# Designing a minibinder against StuA

StuA is a transcription factor that regulates development in the fungus Emericella nidulans, and our target is its APSES-type DNA-binding domain. The binding site centres on a helix where small glycines sit among positively charged arginines and lysines.

Target sequence: RVTATLWEDEGSLCYQVEAKGVCVARREDNGMINGTKLLNVAGMTRGRRDGILKSEKVRNVVKIGPMHLKGVWIPFDRALEFANKEKITDLLYPLFVQHISNLLYHP

Starting minibinder, 79 residues: SEELERQVKEFQKYFTDENLDKGIDEYIEEGYDADDEDMAEFAAVMVMVYNGFSPDNISDELLEYFKQITLRYIKRRRQ

Here is the predicted structure of the unmutated complex.
């Protein structure tokens, strides 16, 4: 189930999917995905997760805002590589669909 | 395993006090919760990656090996 929120500070919609109790978001404007939450779904220990994300060449750190939007955002392709390596792509699959707005849940 | 022993021998030389201090200082600068186990993991990852290891390929066993070395360093440094 895909939901959306408006990220007013950035002027972008964020689509999100929940897996294993963790909400993982993708911003519409540039396709970046919250890598901190993605690797939480993978069950990584905090030290490993944060070390890996610190070493990423392209990343944006968000420290303020809604909880599911805080964290280290990484490019779409990089997030997909992590999801594949951690074997969680199927849990998060709607997040990686090209036209994710077509999957948007309307209550 | 033979691959693990090869990787340890290849990367052991980079686990110097200077490199460990750099990883530890980056952990502290990030403002993470103080947890020696997490700090040791973070710093070990940083030492390996800064010296050419792909972060995508760090096995659980390799990380555990260097995490324990780093954790011993952290405890010794406190003394």
């Amino acid at each position: 189930r895909v939901t959306a929120t408006l990220w007013e500070d950035e002027g972008s919609l964020c689509y999100q999917v929940e897996a294993k109790g963790v909400c993982v978001a993708r911003r519409e404007d540039n396709g970046m995905i919250n890598g901190t939450k993605l690797l939480n779904v993978a069950g990584m220990t905090r030290g490993r997760r944060d070390g890996i994300l610190k070493s990423e060449k392209v990343r944006n750190v968000v420290k303020i805002g809604p909880m599911h939007l805080k964290g280290v955002w990484i490019p779409f392709d990089r997030a997909l590589e992590f999801a594949n390596k951690e074997k969680i792509t199927d849990l998060l699959y709607p997040l990686f669909v090209q036209h994710i707005s077509n999957l948007l849940y309307h209550p | 395993s033979e691959e693990l022993e090869r990787q340890v021998k290849e990367f052991q030389k980079y686990f110097t006090d200077e490199n460990l201090d750099k990883g530890i200082d980056e952990y502290i600068e990030e403002g993470y919760d103080a947890d020696d186990e997490d700090m040791a993991e973070f710093a070990a990852v940083m030492v390996m990656v800064y010296n050419g290891f792909s972060p995508d390929n760090i096995s659980d066993e390799l990380l555990e090996y260097f995490k324990q070395i780093t954790l011993r360093y952290i405890k010794r440094r406190r003394q």

All structures and binding outcomes here come from computation, not experiment. Each candidate is built from the running best and compared with it. Edited residues always belong to the binder.

## 1. Position 55

Problem: Loop residue Pro55 only grazes target Ile52 and Ser55. What does Pro55 to Val do?

Solution: Predicted affinity increases, and the edit is kept. Valine rests against target Ile52, so better hydrophobic contact may be the reason.

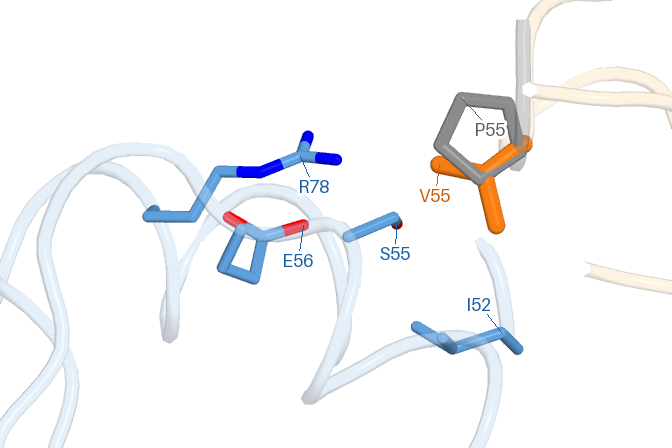
Pro55 to Val near target Ile52 and Ser55, with the old side chain gray, the new one orange and target residues blue. In every panel, a dashed line is a polar contact in that particular model; the description keeps to bonds found in a majority of the models.

## 2. Position 41

Problem: Binder Glu41, in helix 3, hydrogen-bonds to target Thr45 and the Arg48 backbone while lying against Gly47. How does Glu41 to Ala fare?

Solution: The modelled interaction gets much weaker. Alanine keeps only the contact with target Gly47, and losing the hydrogen bonds is the likely cause.

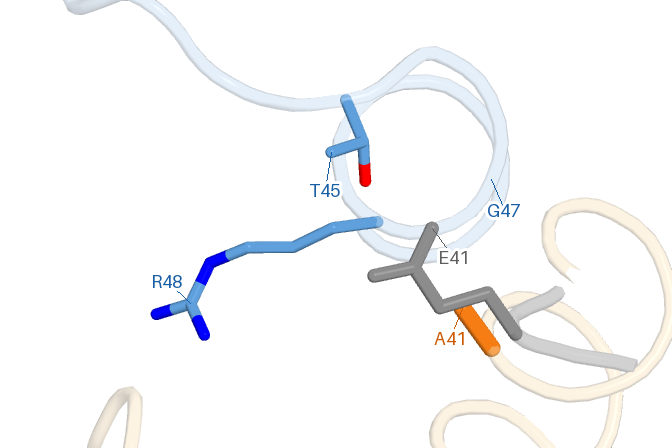
Glu41 to Ala beside target Thr45, Gly47 and Arg48.

## 3. Helices 2 and 3

Problem: Glu41 to Ile replaces the same glutamate, and Val45 to Phe enlarges a side chain touching target Gly51. What happens when Leu20 to Ile and Ile28 to Lys, both outside the interface, join them?

Solution: Predicted affinity decreases sharply, and the binder cannot be placed reliably. Isoleucine lacks glutamate's hydrogen-bonding group, a plausible cause, though the other edits may contribute.

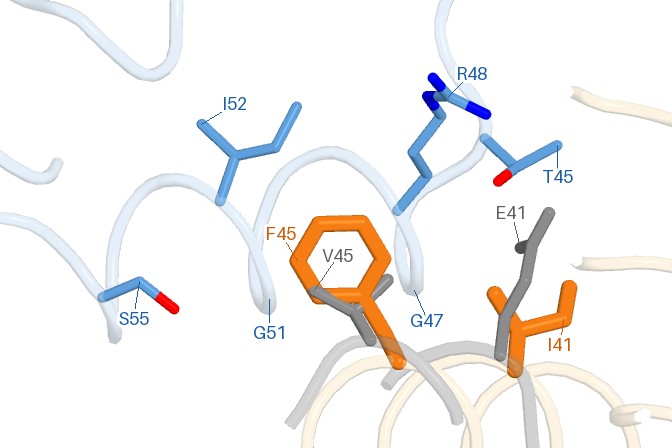
Glu41 to Ile and Val45 to Phe near target Thr45, Arg48 and Gly51.

## 4. Helix 3 and the following loop

Problem: Binder Val45 touches target Gly51, binder Ser59 brushes target Arg48, and binder Phe53 has no lasting contact. What comes of Val45 to Phe, Phe53 to Ile and Ser59 to Thr?

Solution: The modelled interaction gets stronger, and all three edits carry forward. Binder Phe45 spans target Arg48, Gly51 and Ile52, while binder Thr59 makes a backbone hydrogen bond to Arg48. The ring plausibly fills the space over the glycine, but the gain belongs to the set.

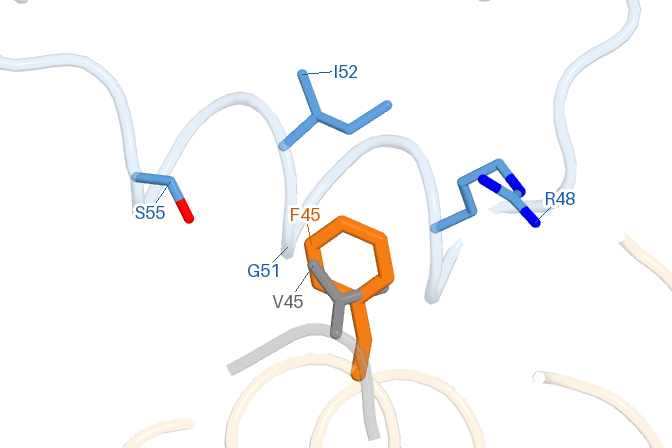
Val45 to Phe beside target Arg48, Gly51 and Ile52.

## 5. Position 8

Problem: Val8, in helix 1, makes no regular contact with the target. Does Val8 to Ile matter?

Solution: Predicted affinity holds about level, so the edit is dropped. Isoleucine also stays off the interface.

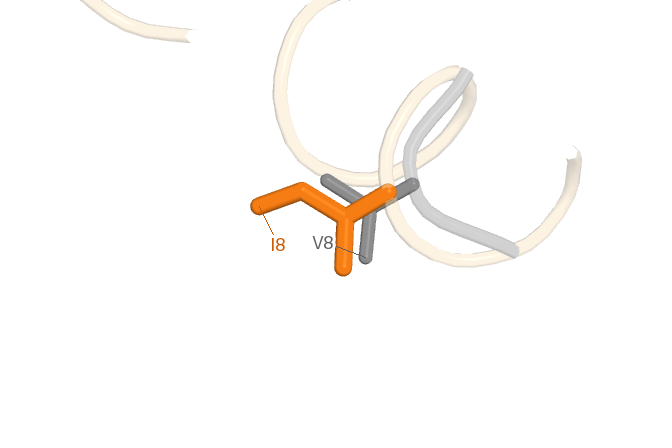
Val8 to Ile, with no target residue close enough to draw.

## 6. Around the periphery

Problem: Val55 to Pro replaces the valine resting on target Ile52. What if it comes with Asp25 to Asn, Ala34 to Pro and Lys75 to Arg, all at noncontacting positions?

Solution: Together they are expected to help, and this candidate becomes the running best. Pro55 merely skims target Ser55, but binder Tyr27 replaces binder Tyr32 against target Asp50 and hydrogen-bonds to it. That bond may contribute, though no single edit can be credited. Valine at 55 is evidently dispensable here.

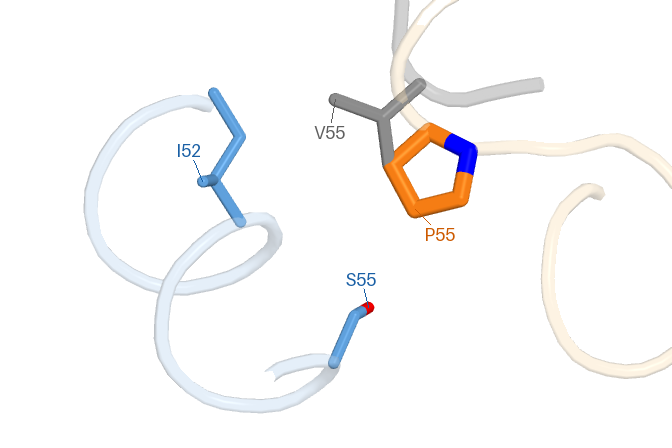
Val55 to Pro near target Ile52 and Ser55.

## 7. Positions 25, 59 and 69

Problem: Binder Thr59 bonds through its backbone to target Arg48, while binder Asn25 and Ile69 lie off the interface. What follows from Asn25 to Asp, Thr59 to Ser and Ile69 to Lys?

Solution: The modelled interaction hardly changes, and the running best stands. Serine keeps the backbone bond. Binder Tyr27 leaves target Asp50, suggesting that this contact is optional.

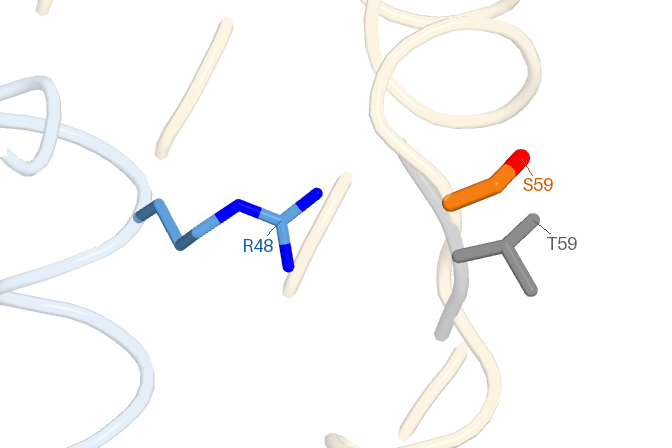
Thr59 to Ser beside target Arg48.

## 8. Position 63

Problem: Leu63, in helix 4, leans on target Arg48. What does Leu63 to Gln change?

Solution: Predicted affinity stays about the same, so leucine remains. Glutamine also lies against the arginine, which suggests that this contact tolerates a polar side chain.

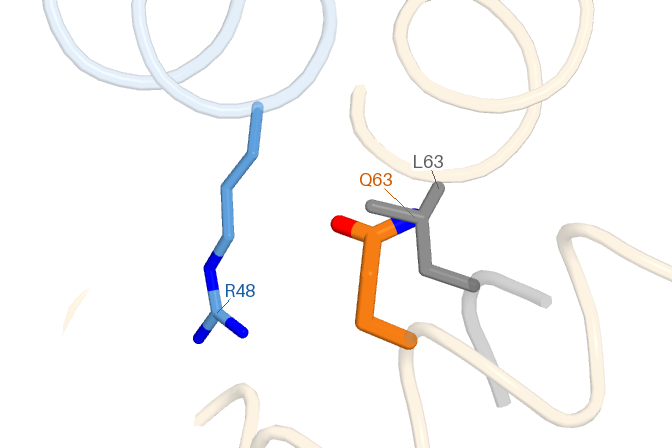
Leu63 to Gln beside target Arg48.

## 9. The face of helix 3

Problem: Binder Asp38 touches target Arg46, and binder Phe42 covers target Asp50, Gly51 and Lys54. How do Asp38 to Tyr and Phe42 to Asn fare with Glu41 to Gln at the hydrogen-bonding position and Phe45 to Trp over Gly51?

Solution: They are expected to hurt badly, and no dependable binding arrangement emerges. Changing charge and shape across this face probably spoils its fit.

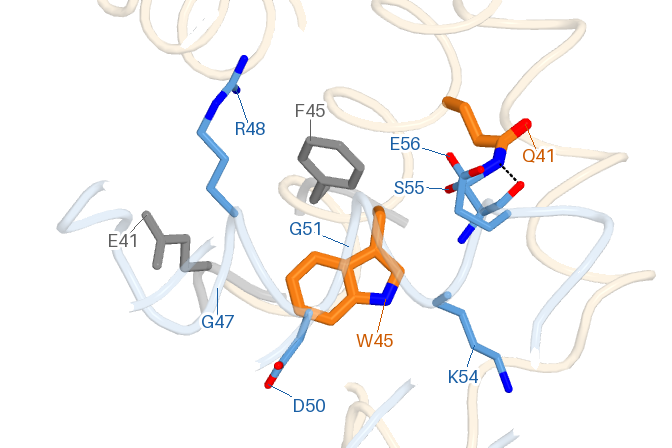
Phe45 to Trp and Glu41 to Gln near target Gly47, Arg48 and Gly51.

## 10. Around target Arg48

Problem: Binder Phe45, Ile58 and Leu63 all contact target Arg48. What happens with Phe45 to Ser, Ile58 to Gln and Leu63 to Val?

Solution: Predicted affinity decreases steeply. Gln58 and Val63 retain their contacts, but Ser45 loses target Gly51 and Ile52 and scarcely reaches Arg48. The missing ring is the likeliest explanation, although it is not tested alone.

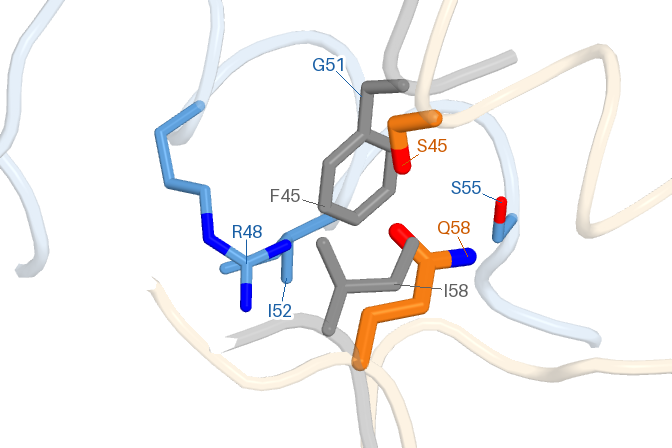
Phe45 to Ser and Ile58 to Gln near target Arg48, Gly51 and Ile52.

## 11. Position 45

Problem: Phe45 lies across target Arg48, Gly51 and Ile52. What does adding a hydroxyl, through Phe45 to Tyr, do?

Solution: The modelled interaction is essentially unchanged, and phenylalanine stays. Tyrosine still covers target Gly51 and Ile52, so the shared ring seems to be what counts.

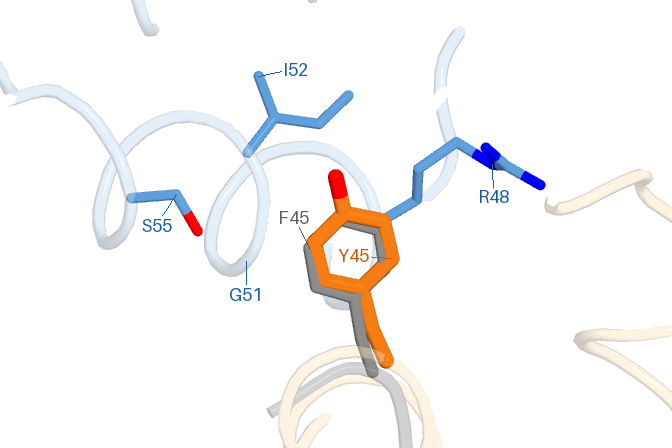
Phe45 to Tyr beside target Arg48, Gly51 and Ile52.

## 12. Helices 3 and 4

Problem: Binder Met46 touches target Gly51 and Lys54, while binder Phe45 and Leu63 share target Arg48. What results from Phe45 to His, Met46 to Asp and Leu63 to Tyr?

Solution: Predicted affinity decreases greatly, and the binder's placement becomes uncertain. Polar groups probably suit the surface over target Gly51 poorly, since burying them costs their bonds to water.

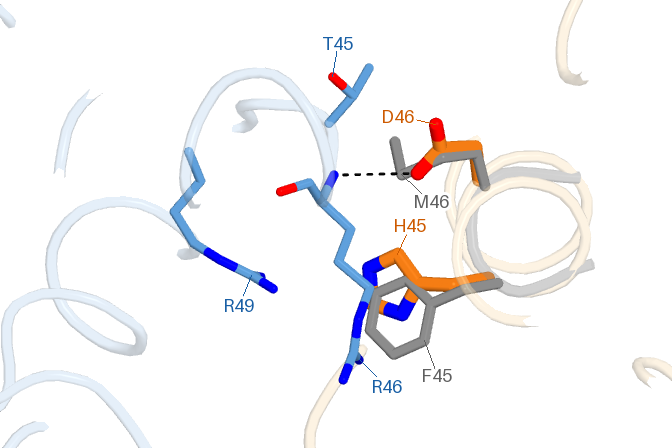
Phe45 to His and Met46 to Asp near target Thr45, Arg46 and Arg49, with the old binder overlaid on the new pose.

## 13. Positions 8, 12, 50 and 57

Problem: Tyr50 to His alters a residue that skims target Lys54. How does it fare alongside Val8 to Ile, Gln12 to Glu and Asn57 to Glu, all outside the interface?

Solution: The modelled interaction gets slightly weaker. His50 has no lasting target contact, but the contacts do not clearly explain the dip.

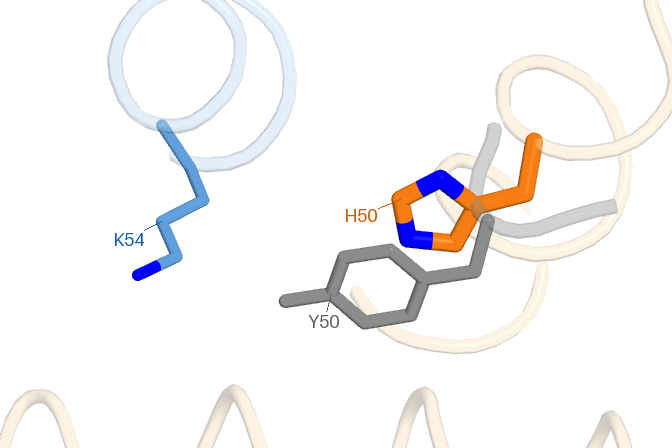
Tyr50 to His near target Lys54.

## 14. Changing charges

Problem: Binder Glu30 forms a salt bridge with target Lys54, which binder Phe42 presses against and Tyr50 brushes. What do Glu30 to Gln, Phe42 to Lys and Tyr50 to Asp do, combined with Glu41 to Asp beside target Thr45?

Solution: This set is expected to hurt severely, leaving no trustworthy model of the complex. Aspartate may be too short for glutamate's hydrogen bonds, and the new lysine may repel target Lys54.

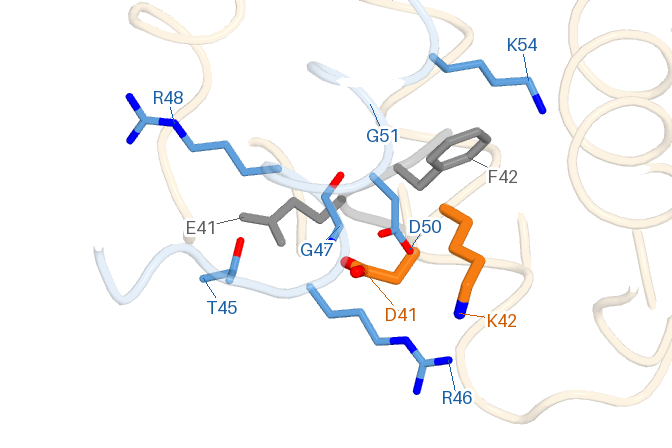
Glu41 to Asp and Phe42 to Lys near target Thr45, Arg48, Asp50 and Lys54.

## 15. Position 25

Problem: Asn25, in helix 2, has no regular partner on the target. Does Asn25 to Asp alone make a difference?

Solution: Predicted affinity barely moves, and asparagine stays. The added charge finds no partner either.

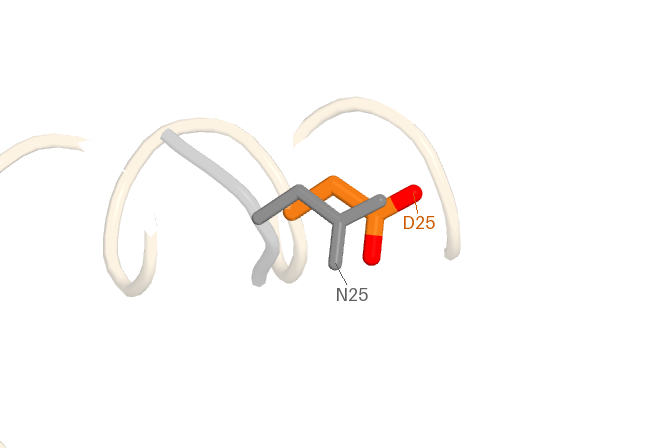
Asn25 to Asp, with no target residue close enough to draw.

## 16. Positions 4, 30, 54 and 67

Problem: Glu30 to Asp shortens the side chain paired with target Lys54. What happens with Leu4 to Phe, Ser54 to Asp and Lys67 to Ile added at noncontacting positions?

Solution: The modelled interaction gets far weaker. The salt bridge survives, though binder Thr59 and Tyr27 lose their hydrogen bonds. Earlier candidates tolerate each loss, so the contacts leave this result unexplained.

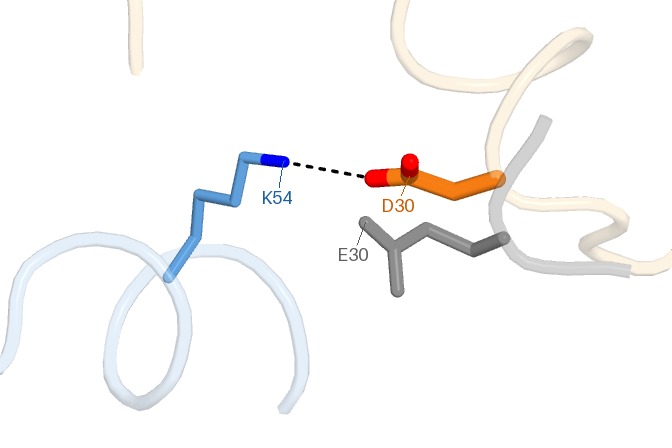
Glu30 to Asp beside target Lys54.

## 17. Positions 41, 59 and 69

Problem: Binder Glu41 hydrogen-bonds to target Thr45 and the backbone of Gly47 and Arg48. How does Glu41 to Thr fare with Thr59 to Ser, beside target Arg48, and Ile69 to Lys, off the interface?

Solution: Predicted affinity decreases sharply. Thr41 touches target Gly47 and Arg48 but makes none of those bonds. Since the other two edits are tolerated in candidate 7, losing the glutamate is probably responsible.

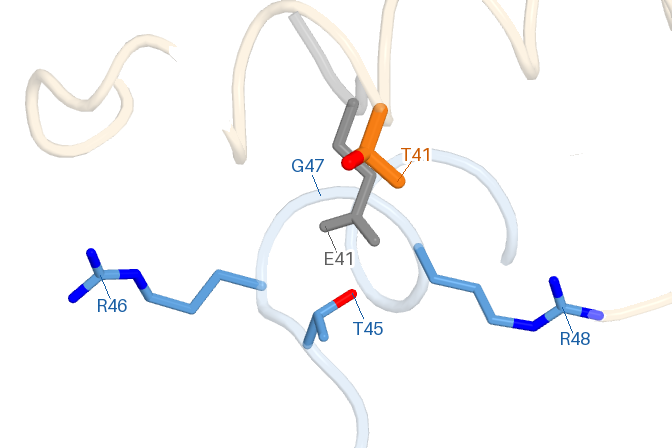
Glu41 to Thr beside target Thr45, Gly47 and Arg48.

## 18. Across the interface

Problem: Binder Glu30 pairs with target Lys54, while binder Phe45, Ile58 and Asp60 all meet target Arg48. What comes of Glu30 to Asp, Phe45 to Tyr, Ile58 to Leu and Asp60 to Ser?

Solution: The modelled interaction stays about as strong, and the edits are not kept. Asp30, Tyr45 and Leu58 preserve their predecessors' contacts. Ser60 gives up a salt bridge to target Arg48, which appears dispensable in this combination.

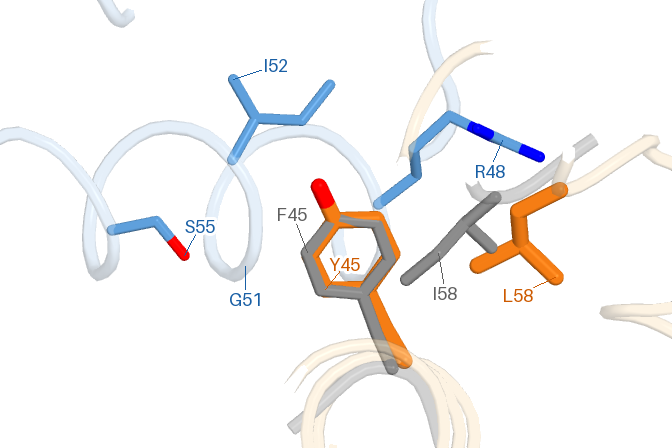
Phe45 to Tyr and Ile58 to Leu near target Arg48, Gly51 and Ile52.

## 19. Redistributing rings

Problem: Binder Phe42 and Phe45 flank target Gly51, binder Tyr50 skims target Lys54, and binder Ile58 bonds to target Arg48. What follows from Phe42 to Glu, Phe45 to His, Tyr50 to Trp and Ile58 to Trp?

Solution: Predicted affinity decreases heavily, with no reliable placement of the binder. Replacing both phenylalanines probably strips away hydrophobic contact, and Glu42 may repel target Asp50.

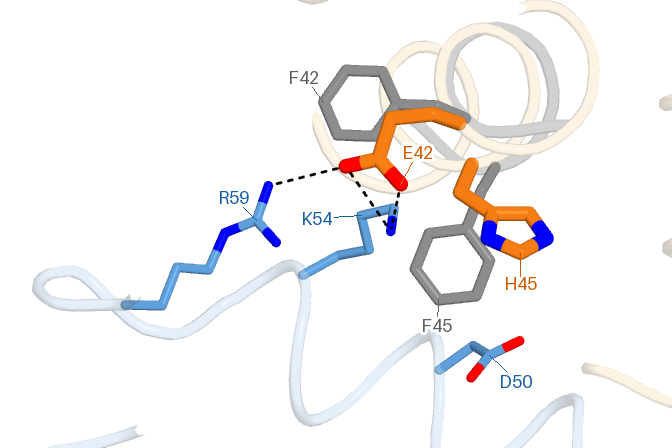
Phe42 to Glu and Phe45 to His near target Asp50, Lys54 and Arg59, with the old binder overlaid on the new pose.

## The final design

Candidate 6 is the overall best, with predicted affinity far above the start. It carries Asp25 to Asn, Ala34 to Pro, Val45 to Phe, Phe53 to Ile, Ser59 to Thr and Lys75 to Arg, and position 55 is back to proline.

Final sequence: SEELERQVKEFQKYFTDENLDKGINEYIEEGYDPDDEDMAEFAAFMVMVYNGISPDNITDELLEYFKQITLRYIRRRRQ

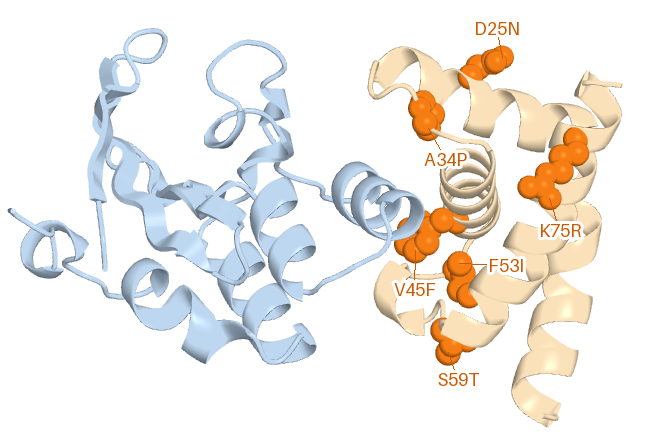
The final complex, with the target pale blue, the binder pale orange and side chains that differ from the start as orange spheres.

## What this target wants

The predictions favor an interface built on binder helix 3. The clearest preference is glutamate at 41, hydrogen-bonding to target Thr45 and the backbone at the start of the target helix. Every candidate that replaces it has much lower predicted affinity.

They also favor hydrophobic cover over target Gly51: phenylalanine or tyrosine at binder position 45, alongside Phe42 and Met46, although those two are only edited in combinations.

The edges look more tolerant. Binder positions 58 and 59 hold target Arg48 through their backbones and accept similar side chains, 63 takes leucine or glutamine, and either acidic residue at 30 reaches target Lys54.

The predictions argue against shortening Glu41, shrinking the ring at 45 to a small polar group, or putting charges at 42 and 46. Keep the glutamate in place, and keep the surface over the glycine hydrophobic.